# Shaping a minibinder against a SlyX helix

The target is the SlyX protein from Stappiaceae, possibly just one domain of it: MSEERIEKLEIDLAHANHAIDELNAVVIEQGRQIDRLTRRLLEMTDQIEELIEVGLPQHRIDKPPHY

The starting design is a 94-residue minibinder: MSPLERYRRAVRRLALAVLAQSGIIIDLAGAVLARLDSPHAPELRRQVGRLSRAARRAARSLSDGDDPDTVVRHLRRTLRAYRRALRAIERVMQ

The site is a helical stretch of the target from Leu13 to Thr45, where hydrophobic residues such as Ile20, Leu23, Ile34, Leu37 and Leu41 lie among polar ones such as Gln30 and Gln33. The binder meets it mainly with helices 1 and 3. All structures and effects on binding here come from a structure prediction model, so they are plausible estimates and not measurements.

Each trial makes two mutations in the parent sequence, the best binder so far, and is compared with it. Mutations carry forward only when their variant becomes the parent sequence.

## Helix 1 and the residue facing target Gln30

What do Tyr7Trp and Arg91Met do? In binder helix 1, Tyr7 rests against the target's Leu13, Ala16 and Ile20, while Arg91 in helix 3 has no stable partner on the target. The pair is predicted to be tolerated, and the parent sequence stays. The binder sits differently, however, with Trp7 against target Gly55 and Leu56 and hydrogen-bonded to the backbone of Leu51 and Gly55. A similar rank can thus conceal a different interface.

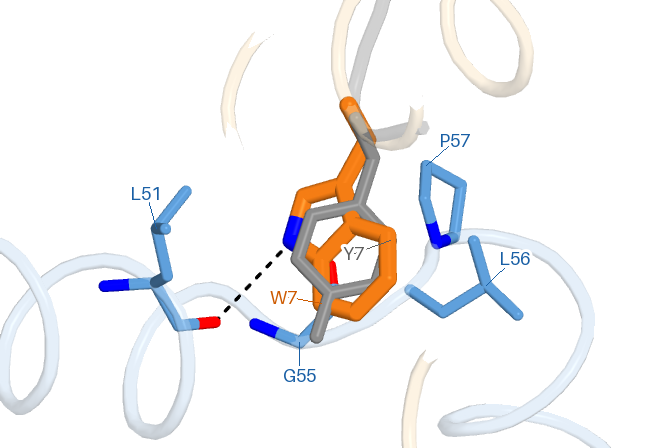
Tyr7Trp, with the old binder overlaid on the new pose, shows the old side chain in gray, the new in orange, and target Leu51, Gly55, Leu56 and Pro57 in blue. Only one of the repeated predictions is pictured each time, with dashes for its possible hydrogen bonds; the text goes by what most predictions agree on, which may be fewer bonds.

How do Asp27Arg and Tyr82Phe fare? Binder Asp27 in helix 1 makes no lasting target contact, and Tyr82 in helix 3 lies against target Gln30. The variant ranks better and becomes the parent sequence. Phe82 still meets Gln30, Arg27 stays off the target, and binder Pro3 loosens from target Leu13. The tyrosine hydroxyl seems dispensable, but the contacts do not explain the gain or show which mutation supplies it.

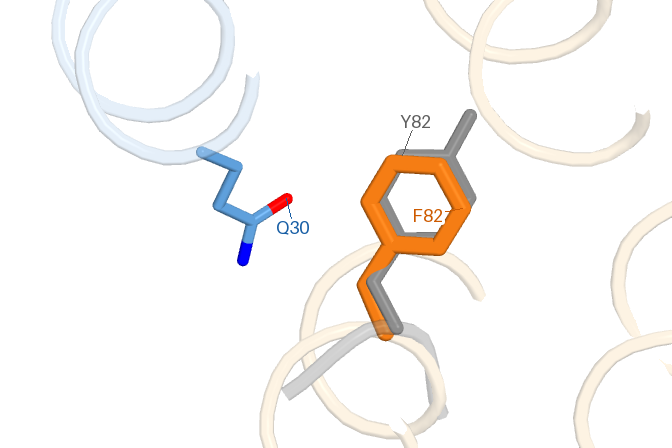
Tyr82Phe is shown beside target Gln30.

What follows from Ala10Leu and Arg35Gln? In helix 1, Ala10 grazes target Ile20 and Arg35 leans on target Leu41. The result is a large predicted loss. The binder takes another pose, with Leu10 on target Leu56 and Gln35 just reaching target Gln30 and Ile34. Leucine may be too bulky for the original fit, or the shorter glutamine may give up useful packing.

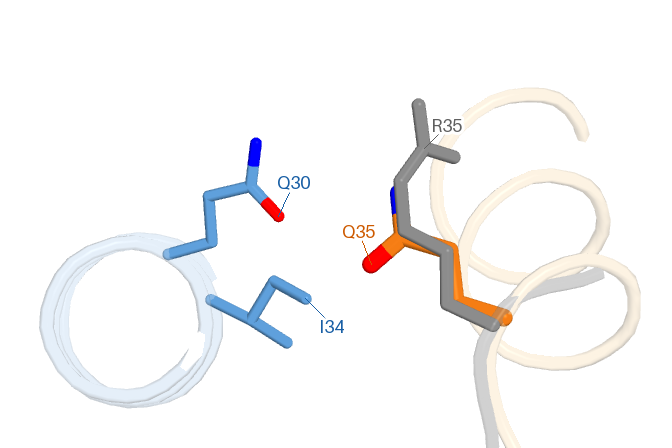
Arg35Gln appears with target Gln30 and Ile34, the old binder overlaid on the new pose.

What about Gln21Ser with Val32Ile? Gln21, midway along helix 1, touches target Val27 and Ile34 and hydrogen-bonds to the Val27 backbone, while binder Val32 meets target Leu41. This design ranks far worse. Ile32 keeps that contact and binder Leu28 gains packing, but Ser21 hardly reaches the target, and binder Leu79 and Leu86 lose contacts around target Gln30. Serine is probably too short to replace glutamine's hydrogen bond.

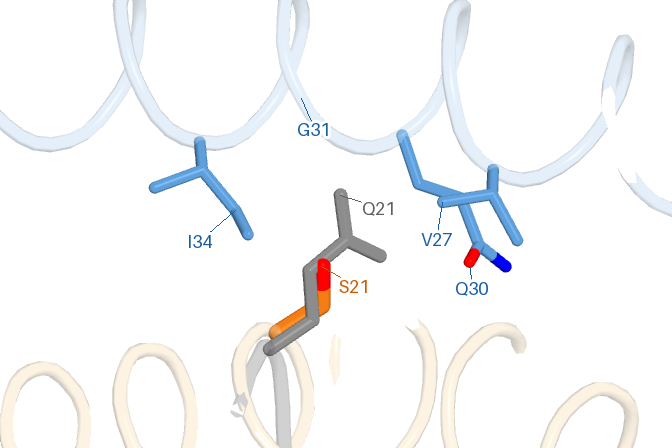
Gln21Ser is drawn with target Val27, Gln30, Gly31 and Ile34.

## The ends of the interface and helix 3

How does the binder take Gly30Ala and Leu36Tyr? Its Gly30 has no regular target contact, and Leu36, in the loop after helix 1, sits against target Met44. By the model, the variant is far less likely to bind. Tyr36 still meets Met44 and Ala30 stays off the target, while distant binder Tyr7 loses target Leu13. These small contact changes leave so large a loss unexplained.

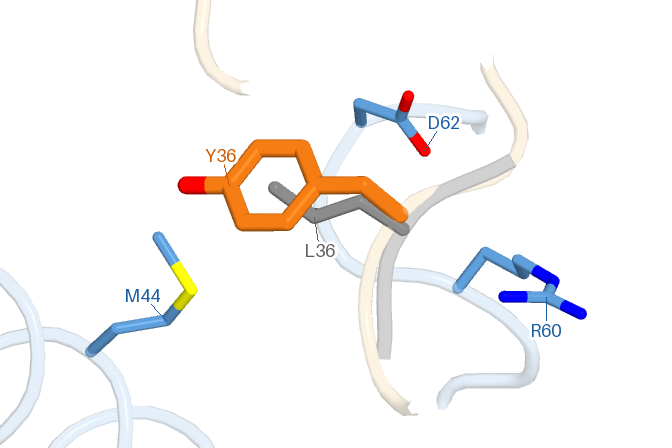
Leu36Tyr appears with target Met44, Arg60 and Asp62, the old binder overlaid on the new pose.

What happens with Ile25Lys and Glu90Tyr? Ile25 in helix 1 brushes target Ile34, and Glu90 in helix 3 lies along target Leu37. The pair is predicted to be very damaging, and the model cannot place the binder reliably. A charge beside hydrophobic Ile34 could be costly, as could a bulky ring at position 90.

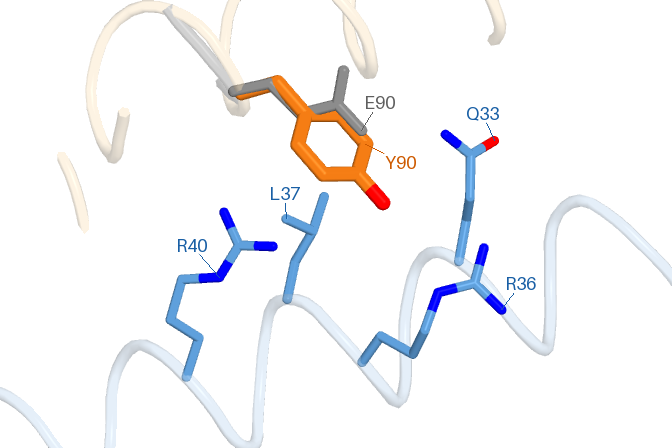
Glu90Tyr is overlaid on the earlier pose, with target Gln33, Arg36, Leu37 and Arg40.

Where do Pro3Trp and Phe82Leu lead? Pro3, at the start of helix 1, only skims target Leu13, and binder Phe82 covers target Gln30. The variant ranks far worse. In a different pose, Trp3 finds target Ile48 and Leu82 meets target Ile34. A large hydrophobic ring at the binder's tip may favor a competing arrangement, though losing the ring at position 82 could also matter.

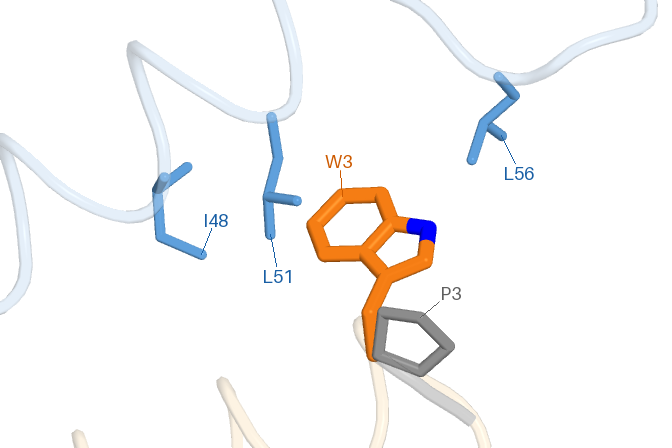
Pro3Trp appears with target Ile48, Leu51 and Leu56, the old binder overlaid on the new pose.

What if Phe82Leu comes with Ala17Val instead? Ala17 in helix 1 lightly touches target Val27, and Phe82 again starts against target Gln30. This is a predicted loss, though a smaller one. Val17 gains nothing, Leu82 scarcely reaches Gln30, and the pose shifts, costing binder Tyr7, Val11 and Gln21 some packing. Leucine may suit polar Gln30 poorly, but neither trial tests it alone.

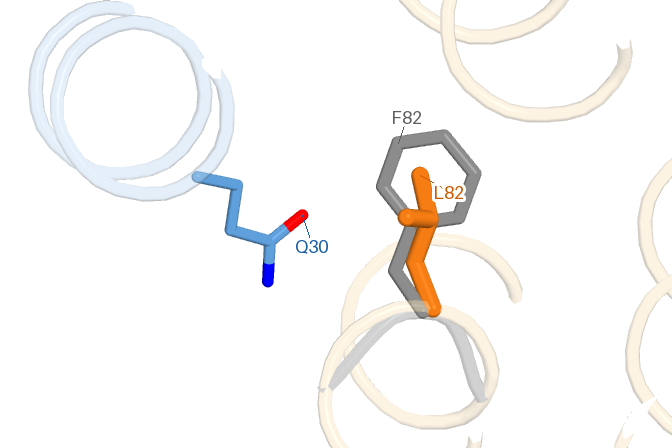
Phe82Leu appears with target Gln30, the old binder overlaid on the new pose.

## Along the target's hydrophobic face

What is the effect of Tyr7Phe and Val32Tyr? Binder Tyr7 covers target Leu13, Ala16 and Ile20, and binder Val32 touches target Leu41. The model finds binding much less likely. The pose shifts, putting Phe7 on target Leu51 and Gly55 and Tyr32 on target Gln30. Both leave their original partners, perhaps because tyrosine does not fit where the compact valine sits.

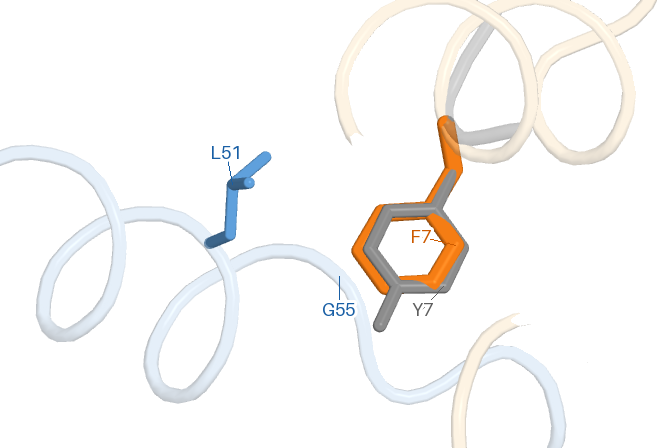
Tyr7Phe appears with target Leu51 and Gly55, the old binder overlaid on the new pose.

How do Leu14Tyr and Glu90Gln compare with the parent sequence? Leu14 in helix 1 nestles against target Leu23 and Asn24, and binder Glu90 against target Leu37. They rank far worse. Both new residues keep those partners, and Tyr14 adds a hydrogen bond to Asn24. Yet the binder shifts, and its Tyr7, Val11 and Arg76 lose packing. The larger ring may push its neighbors off the target, and removing glutamate's charge may also cost something.

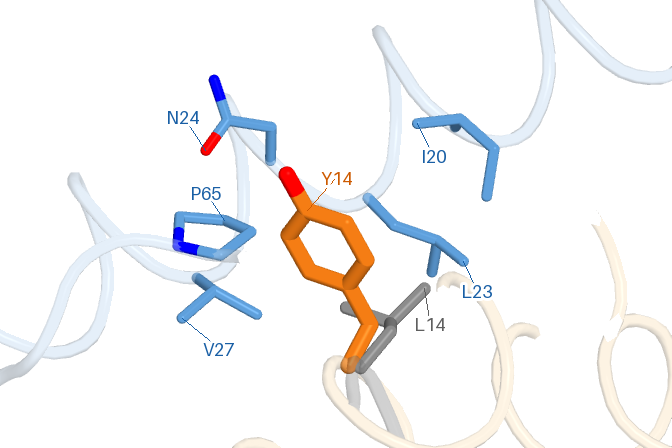
Leu14Tyr appears with target Ile20, Leu23, Asn24 and Val27, the old binder overlaid on the new pose.

What comes of Leu28Ile and Met93Ile? Leu28 in helix 1 skims target Ile34, Leu37, Thr38 and Leu41, while Met93 in helix 3 spans target Arg40, Leu41 and Met44. The rank is about unchanged, so neither is kept. Ile28 settles onto Leu37 and Leu41, whereas Ile93 holds only Arg40, with a backbone hydrogen bond. Gains and losses, here and elsewhere, may roughly cancel.

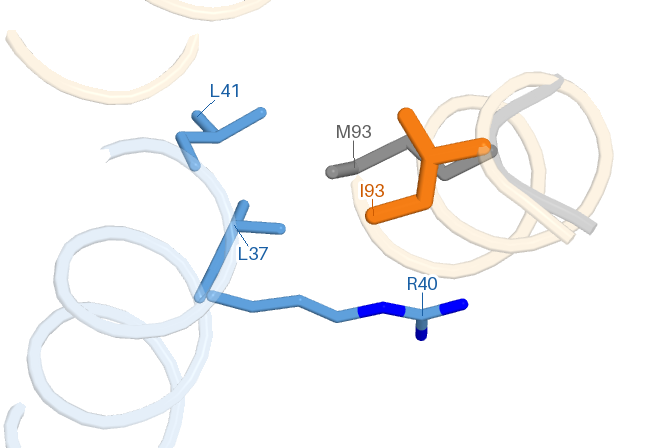
Met93Ile appears with target Leu37, Arg40 and Leu41, the old binder overlaid on the new pose.

## The center, around target Val27 and Gln30

What do Leu75Gly and Phe82Lys do to helix 3? Leu75 has no persistent target contact, and Phe82 rests on target Gln30. The pair is predicted to be advantageous and enters the parent sequence. Lys82 both lies against Gln30 and hydrogen-bonds to it, while Gly75 stays off the target. Binder Ile25 closes on target Ile34, and binder Gln21 and Leu79 lose packing with target Val27. Lysine's long carbon chain and hydrogen-bonding tip plausibly suit a glutamine partner, although Gly75 may contribute indirectly.

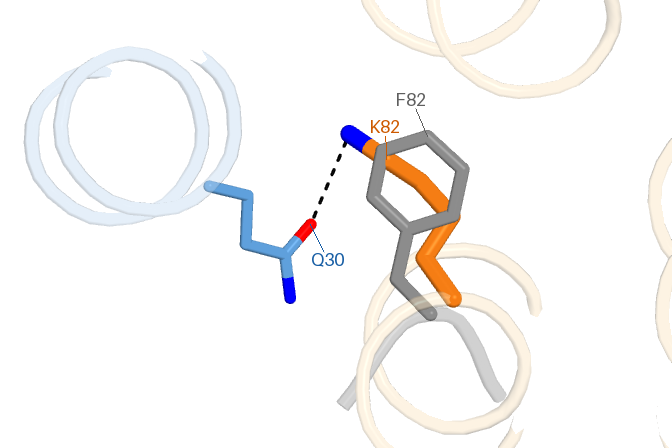
Phe82Lys is shown beside target Gln30.

How do Gln21Gly and Leu79Lys turn out? Binder Gln21 bonds to the backbone of target Val27 and touches Ile34. Leu79 in helix 3 meets target Leu23 and Val26, and its backbone bonds to target Gln30. The predicted loss is large, and no dependable pose emerges. Glycine removes a bonding side chain and may weaken the helix, while lysine would bring charge to a hydrophobic patch.

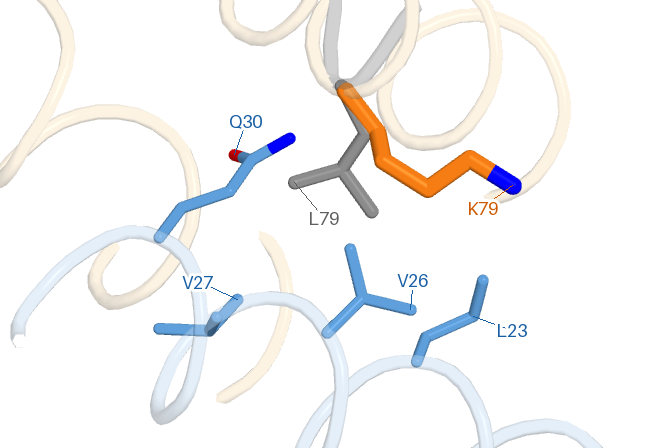
Leu79Lys is overlaid on the earlier pose, with target Leu23, Val26, Val27 and Gln30.

What about the neighbors Ala17Trp and Val18Leu? Both original helix 1 residues just graze target Val27. The variant ranks worse. Leu18 remains marginal, but Trp17 reaches target Val27, Ile28 and Lys63 through Pro65, bonding to the Lys63 backbone. Binder Arg13 and Gln21 also engage the target's tail. Holding that possibly flexible segment may cost more than the added contacts return.

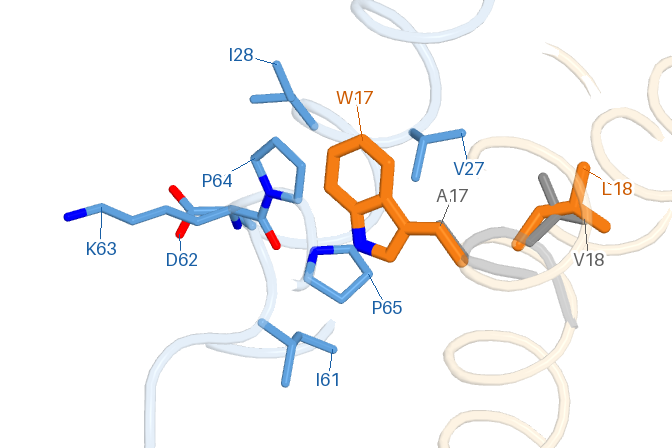
Ala17Trp and Val18Leu appear with target Val27, Ile28 and Ile61 through Pro65, the old binder overlaid on the new pose.

## The start of helix 1 and the face of helix 3

What happens with Tyr7Asp and Arg76Leu? Binder Tyr7 lies across target Leu13, Ala16 and Ile20, and Arg76 in helix 3 touches target Leu23. The combination is predicted to be strongly damaging. Leu76 retains Leu23, but Asp7 reaches only Ile20, and binder Glu90 loses a salt bridge to target Arg36. A short, charged side chain is probably poor cover for this hydrophobic patch.

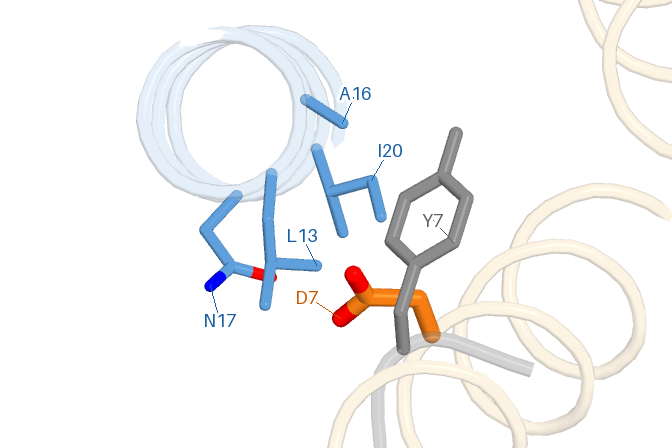
Tyr7Asp is drawn with target Leu13, Ala16, Asn17 and Ile20.

How do Tyr7Arg and Lys82Gln fare? Tyr7 starts on that same patch, and Lys82 is hydrogen-bonded to target Gln30. By the model, this design is far less likely to bind. The binder relocates: Arg7 touches target His59 and bonds to the backbone of Pro57, while Gln82 bonds to target Thr45. Either mutation could weaken the original placement, and the new bonds apparently do not compensate.

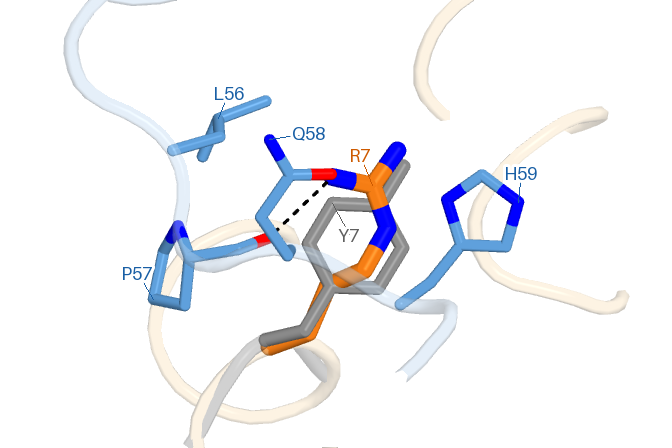
Tyr7Arg appears with target Leu56 through His59, the old binder overlaid on the new pose.

What follows from Pro3Ala and Leu79Ile? Binder Pro3 hardly meets target Leu13, while Leu79 sits on target Leu23 and Val26 and bonds through its backbone to Gln30. The mutations are predicted to be tolerated, and the parent sequence stands. Ala3 remains peripheral, and Ile79 keeps Leu23 and the backbone bond while trading Val26 for Val27. Binder Glu90 loses its salt bridge. Keeping position 79 hydrophobic probably preserves most of the fit.

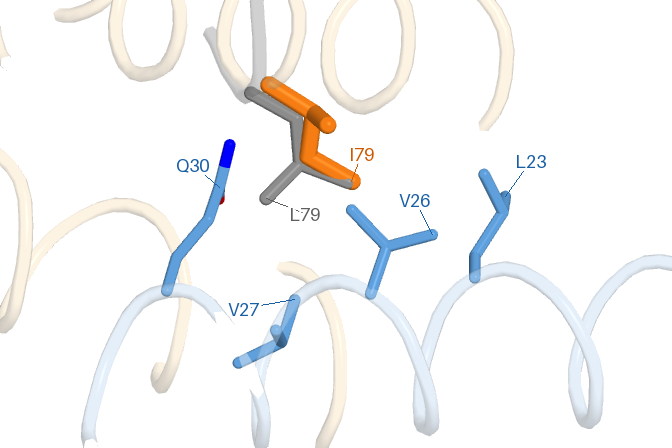
Leu79Ile is drawn with target Leu23, Val26, Val27 and Gln30.

## The whole interface

The best design carries Asp27Arg, Leu75Gly and Tyr82Lys, ranks far better than the start, and has a confidently predicted interface.

Its sequence is: MSPLERYRRAVRRLALAVLAQSGIIIRLAGAVLARLDSPHAPELRRQVGRLSRAARRAARSLSDGDDPDTVVRHGRRTLRAKRRALRAIERVMQ

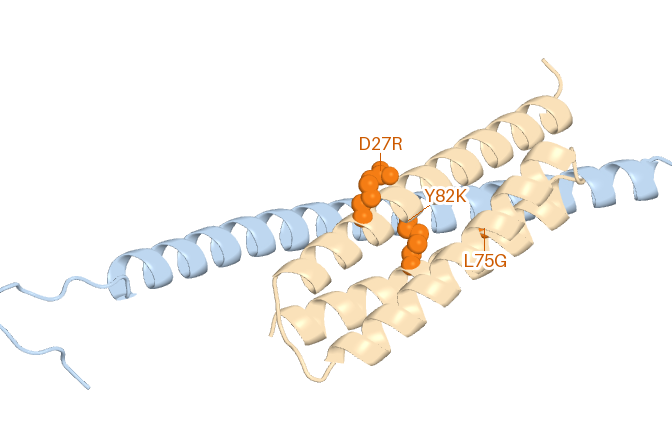
The final complex shows the target in pale blue and the binder in pale orange, with side chains that differ from the start as orange spheres.

What does this target want from a binder? The predictions favor a long hydrophobic strip matched to its helix. At one end, binder Tyr7 and Val11 cover the target from Leu13 to Ile20. Binder Leu14 and Leu79 flank target Leu23, and binder Ile25 meets target Ile34. At the other end, binder Val32, Leu36, Ile89 and Met93 cover target Leu37, Leu41 and Met44.

They also favor long polar side chains that both pack and hydrogen-bond: binder Gln21 to the backbone of target Val27, Lys82 to target Gln30, and Glu90 to target Gln33. Glu90 also pairs with target Arg36, though that salt bridge seems dispensable. Isoleucine appears acceptable at binder positions 28, 79 and 93.

The predictions disfavor designs with charge at binder positions 7, 25 or 79, a short residue at 21, leucine at 82, or added bulk at 10, 14, 17, 32 or 36. New contacts toward the target's tail bring no predicted gain. Because the mutations come in pairs, each of these single-position preferences remains an inference.